The target is a thioredoxin domain-containing protein from Hexamita inflata.

Target sequence: MLSLLVSFQLVADLTQTLPKHMSKNKPLFVSYVTRWSLESRPLQDQFDILERQLGHSKIRIAKVLCDVNPEICMEHDVPYFPHIVLYQPGQLPKIYKGQMTAELMQEWLKTNLK

Starting nanobody, numbered sequentially: QVQLQESGGGLVQAGGSLKLSCTASGLIFSRYIMGWFRQIARKKREFVASISPGDGSTNYLDSVKGRFIISRDDAKNTLYLQMNSLKPEDTAVYYCAAARIDPSSSSGRMTVYWGQGTQVTVSS

The two are predicted to dock like this:
């Protein structure tokens, strides 16, 4: 039995664990979403592509479901969905405001990771 | 205009108790998730406790579970936080918050209102 399709890496769901991951010395690229905004075809597919290309290396690609844990989204001042933020140790958060494509997010990350 | 006003803060010795109140106006209180957050000096604001509209489900920061009790009185538009067995590390400005997520759109908004804060100081 071939399980290669089942072994695809998924975008990390940090809905319950975001504070734990914020304390680590690793950049974190987070999409704050609701279940219905995540189901928007372009964003969900694009974050899966981005995770496949960049995840498990120097940056963690993640999502947080604000309809499941509104408190964490209140704590991080999330105003609307989707809301996409880069967190890096020792730096202020950087909000991604570009088009929701893996290619443009990856290029933006190349410029803003440092 | 929405207003959240905290009261009940103050100075208390370790092991003591305080009860915070937050009175809300300008919103339909029964539709909002209500919560308490705190900001310790030079740190980011952190979640303390929340209580859902409707069924009244509660969530707590692990370090306050069993010591703090959140409650709401929708008839009085008032949120409460009973703080027992207080420790010096509970010293912070405590903020009342009200939040609602628009359930109807794919690009929804998260509406959040904050109070002005009330100081709680726990001496050792």
């Amino acid at each position: 039995m071939l399980s290669l399709l089942v072994s695809f890496q998924l975008v990390a769901d940090l809905t319950q664990t975001l504070p734990k991951h914020m304390s680590k010395n690793k950049p974190l690229f987070v999409s704050y979403v609701t279940r219905w905004s995540l189901e928007s075809r372009p964003l969900q597919d694009q974050f899966d592509i981005l995770e496949r290309q960049l995840g498990h290396s120097k940056i963690r690609i993640a999502k947080v479901l604000c309809d499941v844990n509104p408190e964490i989204c209140m704590e991080h001042d999330v105003p609307y969905f989707p809301h996409i933020v880069l967190y890096q140790p020792g730096q202020l958060p950087k909000i991604y405001k570009g088009q929701m494509t893996a290619e443009l997010m990856q290029e933006w990350l190349k410029t803003n990771l440092k | 205009q929405v207003q959240l006003q905290e009261s009940g803060g103050g100075l208390v010795q370790a092991g003591g108790s305080l009860k915070l109140s937050c009175t809300a106006s300008g919103l339909i209180f029964s539709r909002y998730i209500m919560g308490w957050f705190r900001q310790i000096a030079r740190k980011k604001r952190e979640f303390v406790a929340s209580i859902s509209p409707g069924d009244g489900s509660t969530n707590y920061l692990d370090s306050v579970k069993g010591r703090f009790i959140i409650s709401r009185d929708d008839a009085k538009n008032t949120l409460y936080l009973q703080m027992n067995s207080l420790k010096p590390e509970d010293t912070a400005v405590y903020y009342c918050a009200a939040a609602r997520i628009d359930p109807s759109s794919s690009s929804g908004r998260m509406t959040v209102y904050w109070g002005q804060g009330t100081q709680v100081t726990v001496s050792s």

All structures and binding outcomes here are computed predictions, with no experiments behind them.

## Candidate 1

Predicted binding deteriorated after I33L + I101L + R109P. L33 still rested on target P70, but L101, in the CDR3 loop, traded target C66 for D67. Binder P103 gained packing on target W36, while binder G108 lost its backbone hydrogen bond to target F81, perhaps because the neighboring proline constrained the loop. The starting design remained the current lead.

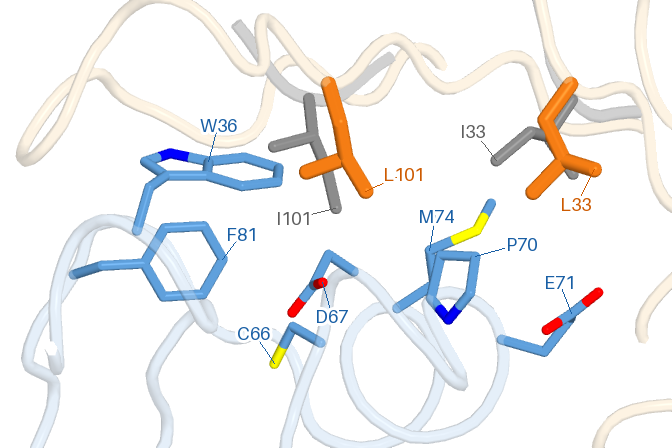
I101L and I33L near target C66, D67, P70 and F81, with old side chains in gray, new ones in orange and target residues in blue. The close-ups each come from a single predicted structure, whose polar contacts are dashed; some don't hold up in repeat predictions, and the text doesn't count them.

## Candidate 2

With G56S + I101F + M110L + V112T, predicted affinity improved. Where I101 had reached only target C66 and F81, F101 also covered W36, D67 and P70, suggesting that a broad ring suits this partly aromatic patch. L110 gave up target P70 and M74 but kept C73, F81 and the backbone bond to P79. S56 made no stable contact, and T112 stayed on target M74. All four substitutions were carried forward.

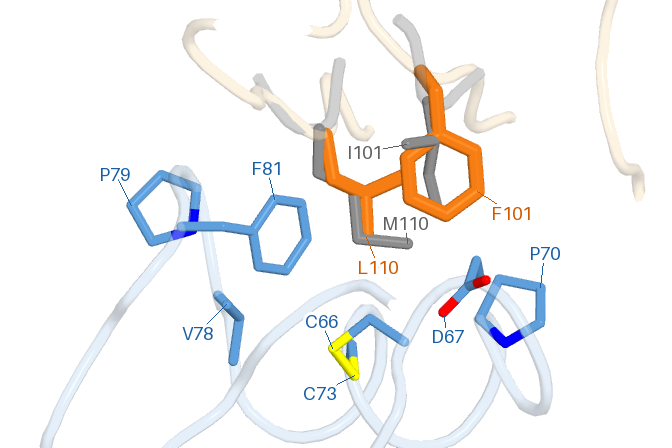
M110L and I101F beside target C66, D67, P70, C73 and F81.

## Candidate 3

The binder carrying I33L + S56G + L110M underperformed the current lead in predicted binding. Methionine at 110 recovered target P70 and M74 but lost C73, while the other two positions showed no change in contacts. Leucine may fit better beside C73, though that substitution was not tested alone.

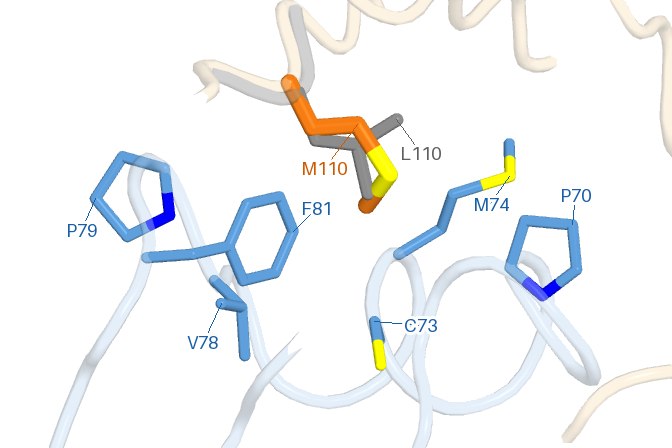
L110M among target P70, C73, M74 and F81.

## Candidate 4

Built from the current lead, the N59R + S107T + G108R + R109H variant was predicted to be neither stronger nor weaker. R59, in CDR2, gained a salt bridge to target E71 and a hydrogen bond to the target's V68 backbone. R108 paired with target E39, H109 settled against target Y80, and T107 only grazed target F81, as serine had. The added contacts brought no clear benefit, possibly because exposed charges are already well served by water, and nothing was kept.

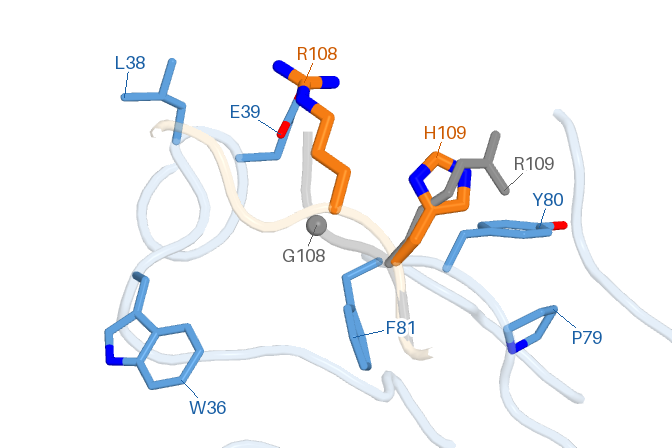
G108R and R109H near target E39, Y80 and F81.

## Candidate 5

Adding S50T + A97T + S107R was predicted to tighten binding. S107 had only brushed target F81. R107 formed a salt bridge with target E39, lay against E39 and Y80, and hydrogen-bonded to S37 and the backbone of P82. Arginine's long stem and charged tip seem well matched to this acidic, aromatic patch.

T50 kept serine's hold on target E71, and T97 remained marginal at target M74. Elsewhere, binder N59 and S106 gained hydrogen bonds to target E71 and E39 respectively, and binder P103 met target W36. The contacts point to R107, but the three substitutions entered the current lead together.

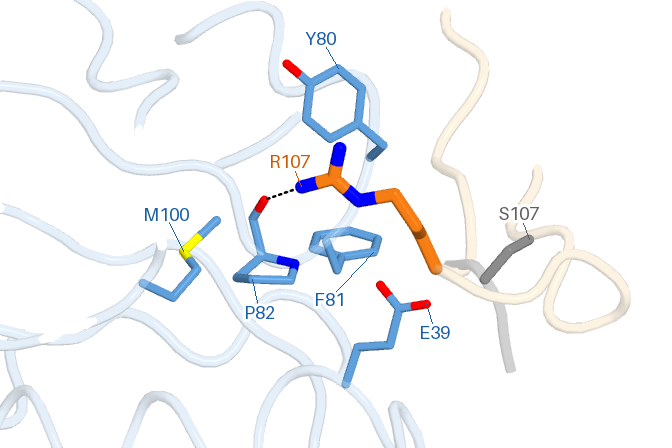
S107R beside target E39, Y80, F81 and P82.

## Candidate 6

Following N59R + F101W + L110F, the nanobody was expected to bind far less tightly. W101 kept target W36 and F81 but lost C66, D67 and P70, and binder S106 and R107 each lost a contact with target E39. R59 gained a salt bridge to target E71 and F110 reached target M74, but the two bulkier side chains may have crowded CDR3.

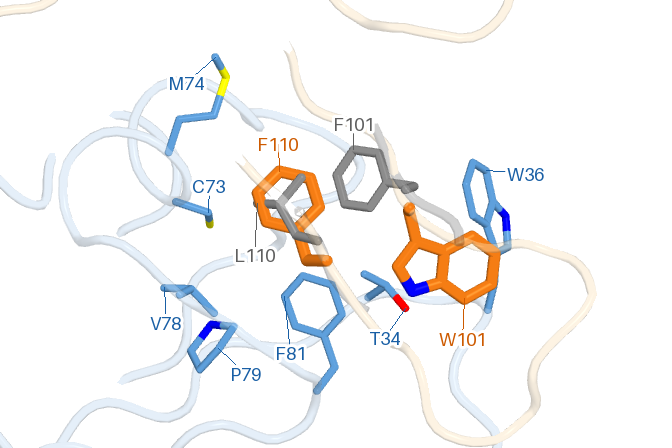
L110F and F101W near target W36, C73, M74 and F81.

## Candidate 7

Modelled binding deteriorated sharply after F101L + R107D + G108R. L101 held only target D67 and F81, D107 had no lasting contact, and binder S106 lost its bond to target E39. Aspartate is short and shares E39's charge, so it is probably a poor stand-in for arginine. R108 kept its backbone bond to target F81 and added packing there.

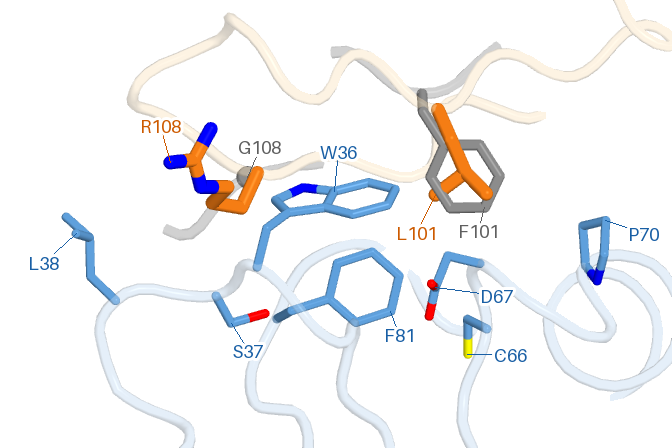
F101L and G108R near target W36, D67 and F81.

## Candidate 8

After I33V + F101V + R109G + L110P, predicted affinity fell steeply. The binder could not be placed reliably, so any explanation rests on the old contacts. Valine is probably too small for the patch F101 covered, and proline lacks the backbone NH that L110 may have offered target P79.

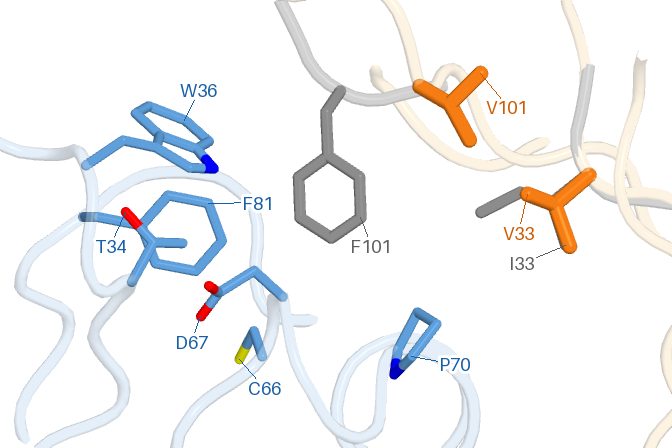
F101V and I33V laid onto the earlier design's pose, near target W36, P70 and F81.

## Candidate 9

Carrying T50S + R107V + L110R, the binder fell far short of the current lead in predicted binding. No trustworthy pose emerged. V107 could not supply the salt bridge to target E39, and R110 would bring a charge to the nonpolar surface of target C73 and F81. Serine at 50, present in earlier leads, is a less likely cause.

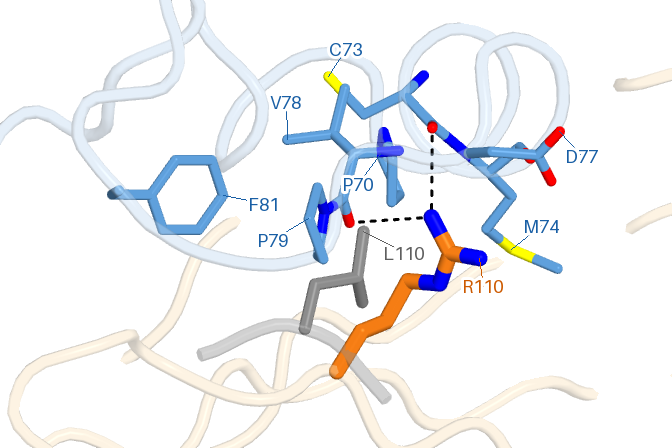
L110R with target C73, M74, P79 and F81.

## Candidate 10

The F101I + R107V + G108Y + T112M variant was by far the weaker binder in the prediction, and its position on the target was uncertain. It removed both the ring at 101 and the charge at 107. Tyrosine may also have been too bulky where the backbone of binder G108 had met target F81.

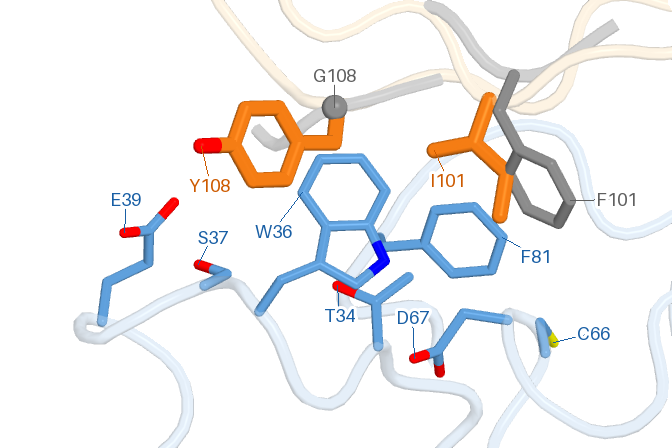
F101I and G108Y with target W36, E39, C66 and F81.

## Candidate 11

Adding I33V + F101Y + R107Y was predicted to make binding much weaker, and left no dependable pose to inspect. Tyrosine at 107 cannot form a salt bridge with target E39, and at 101 its hydroxyl may have lacked room or a partner. Valine would also offer target P70 less surface than I33 had.

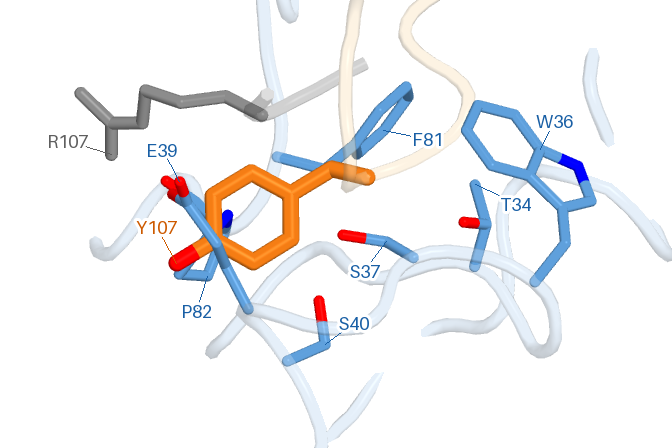
R107Y laid onto the earlier design's pose, near target S37, E39, F81 and P82.

## Candidate 12

Following A99R + P103I + L110I, the binder was expected to hold the target far less tightly, even with F101 and R107 intact. Its placement was unresolved. Arginine may not fit where the small A99 had touched target M74, and isoleucine's branch near the backbone could have disturbed packing on target W36 at 103, or on C73 and F81 at 110.

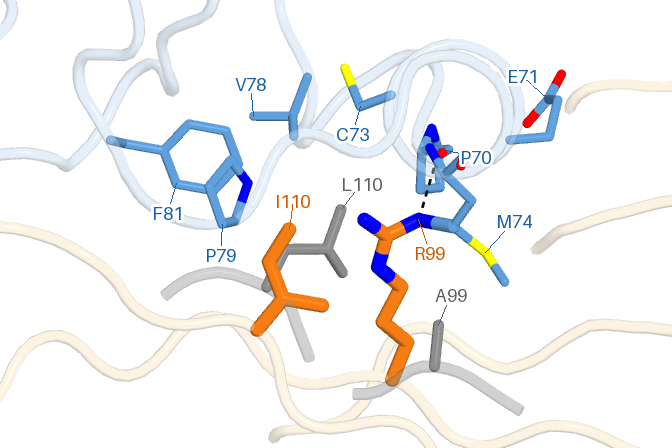
L110I and A99R with target C73, M74 and F81.

## Candidate 13

Computed binding worsened after R107D + G108R + T112V. D107 replaced arginine's network with a hydrogen bond to the backbone of target F81, while position 108 gave up its own bond to F81 and leaned on W36. V112 stayed on target M74. Binder T97 and R109 gained packing, but P103, S106 and L110 lost contacts with target W36, E39 and C73 respectively, suggesting that the loop had shifted.

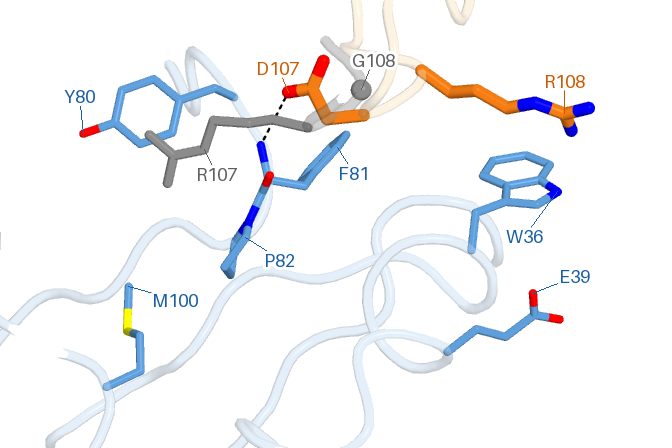
R107D and G108R near target W36, E39, Y80 and F81.

## Candidate 14

With I33L + T50S + P103R, predicted affinity rose. L33, S50 and R103 kept their predecessors' target partners: P70, E71 and W36. The backbone of binder F47 gained a hydrogen bond to target E75, while binder N59 lost its bond to target E71. Arginine can stack favorably on tryptophan, but the contacts do not clearly explain the gain. This candidate became the current lead.

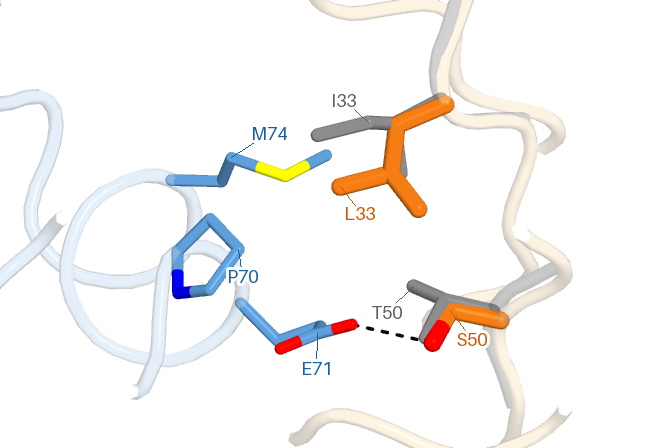
I33L and T50S beside target P70, E71 and M74.

## Candidate 15

The binder with R103K + G108I + L110S trailed the current lead badly in predicted binding and had no reliable pose. Serine would remove most of L110's nonpolar contact with target C73 and F81. Isoleucine at 108 may have hindered the backbone's approach to target F81.

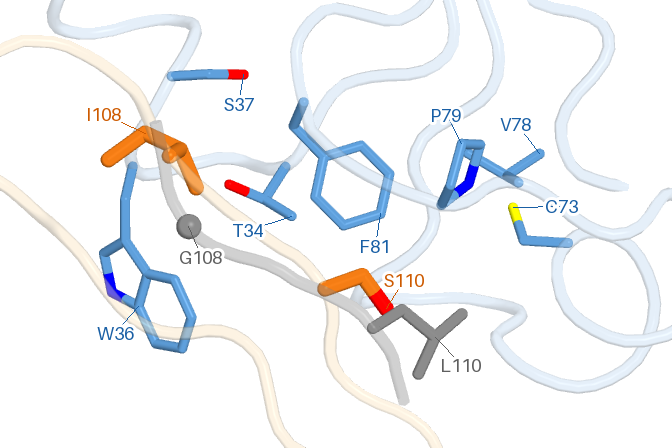
L110S and G108I with target W36, C73, P79 and F81.

## Candidate 16

The F101L + R107D + T112V variant was modelled as a much weaker binder than the current lead. L101 picked up target T34 but lost C66 and P70, and D107 only skimmed target F81 and P82. V112 stayed on target M74, while binder F47 and S106 lost their bonds to target E75 and E39. As in candidate 7, losing the ring and reversing the charge together appeared costly.

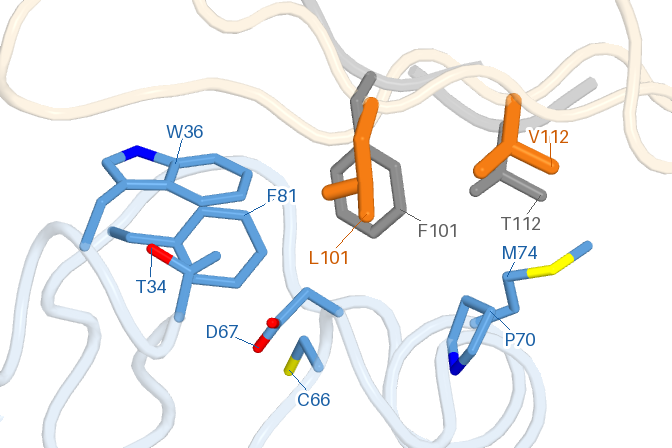
F101L and T112V near target T34, W36, D67, M74 and F81.

## The resulting design

Candidate 14 was the best overall, with a confidently modelled interface and far better predicted binding than the start. It differed from the starting nanobody by I33L + G56S + A97T + I101F + P103R + S107R + M110L + V112T.

Final sequence: QVQLQESGGGLVQAGGSLKLSCTASGLIFSRYLMGWFRQIARKKREFVASISPGDSSTNYLDSVKGRFIISRDDAKNTLYLQMNSLKPEDTAVYYCTAARFDRSSSRGRLTTYWGQGTQVTVSS

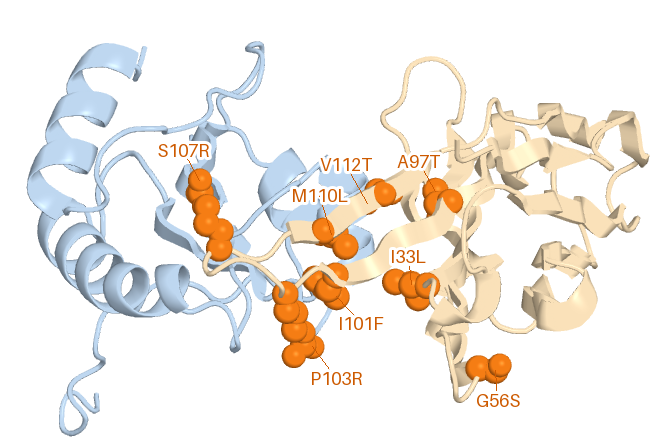
The final complex, with the target in pale blue, the binder in pale orange and side chains that differ from the start as orange spheres.

## What this target wants

Substitutions always came in groups, so preferences at single positions are inferences. In CDR3, the predictions favor phenylalanine at 101 to span target W36, C66, D67, P70 and F81. They favor arginine at 107 against target E39 and Y80, supported by binder S106, and leucine at 110 on target C73 and F81. Backbone bonds from binder G108 and L110 to target F81 and P79 secure the loop, and binder R103 lies against target W36.

Around that core, the favored design has an aliphatic residue at 33 on target P70 and a small hydroxyl residue at 50 for target E71. Binder F37, A99 and T112 cover target M74, while framework R45 pairs with target D77 and framework F47 meets target E71 and E75.

The predictions disfavored combinations that replaced F101, put an acidic or hydrophobic residue at 107, or exchanged L110, even for a similar side chain. Extra salt bridges were no guarantee of better predicted binding.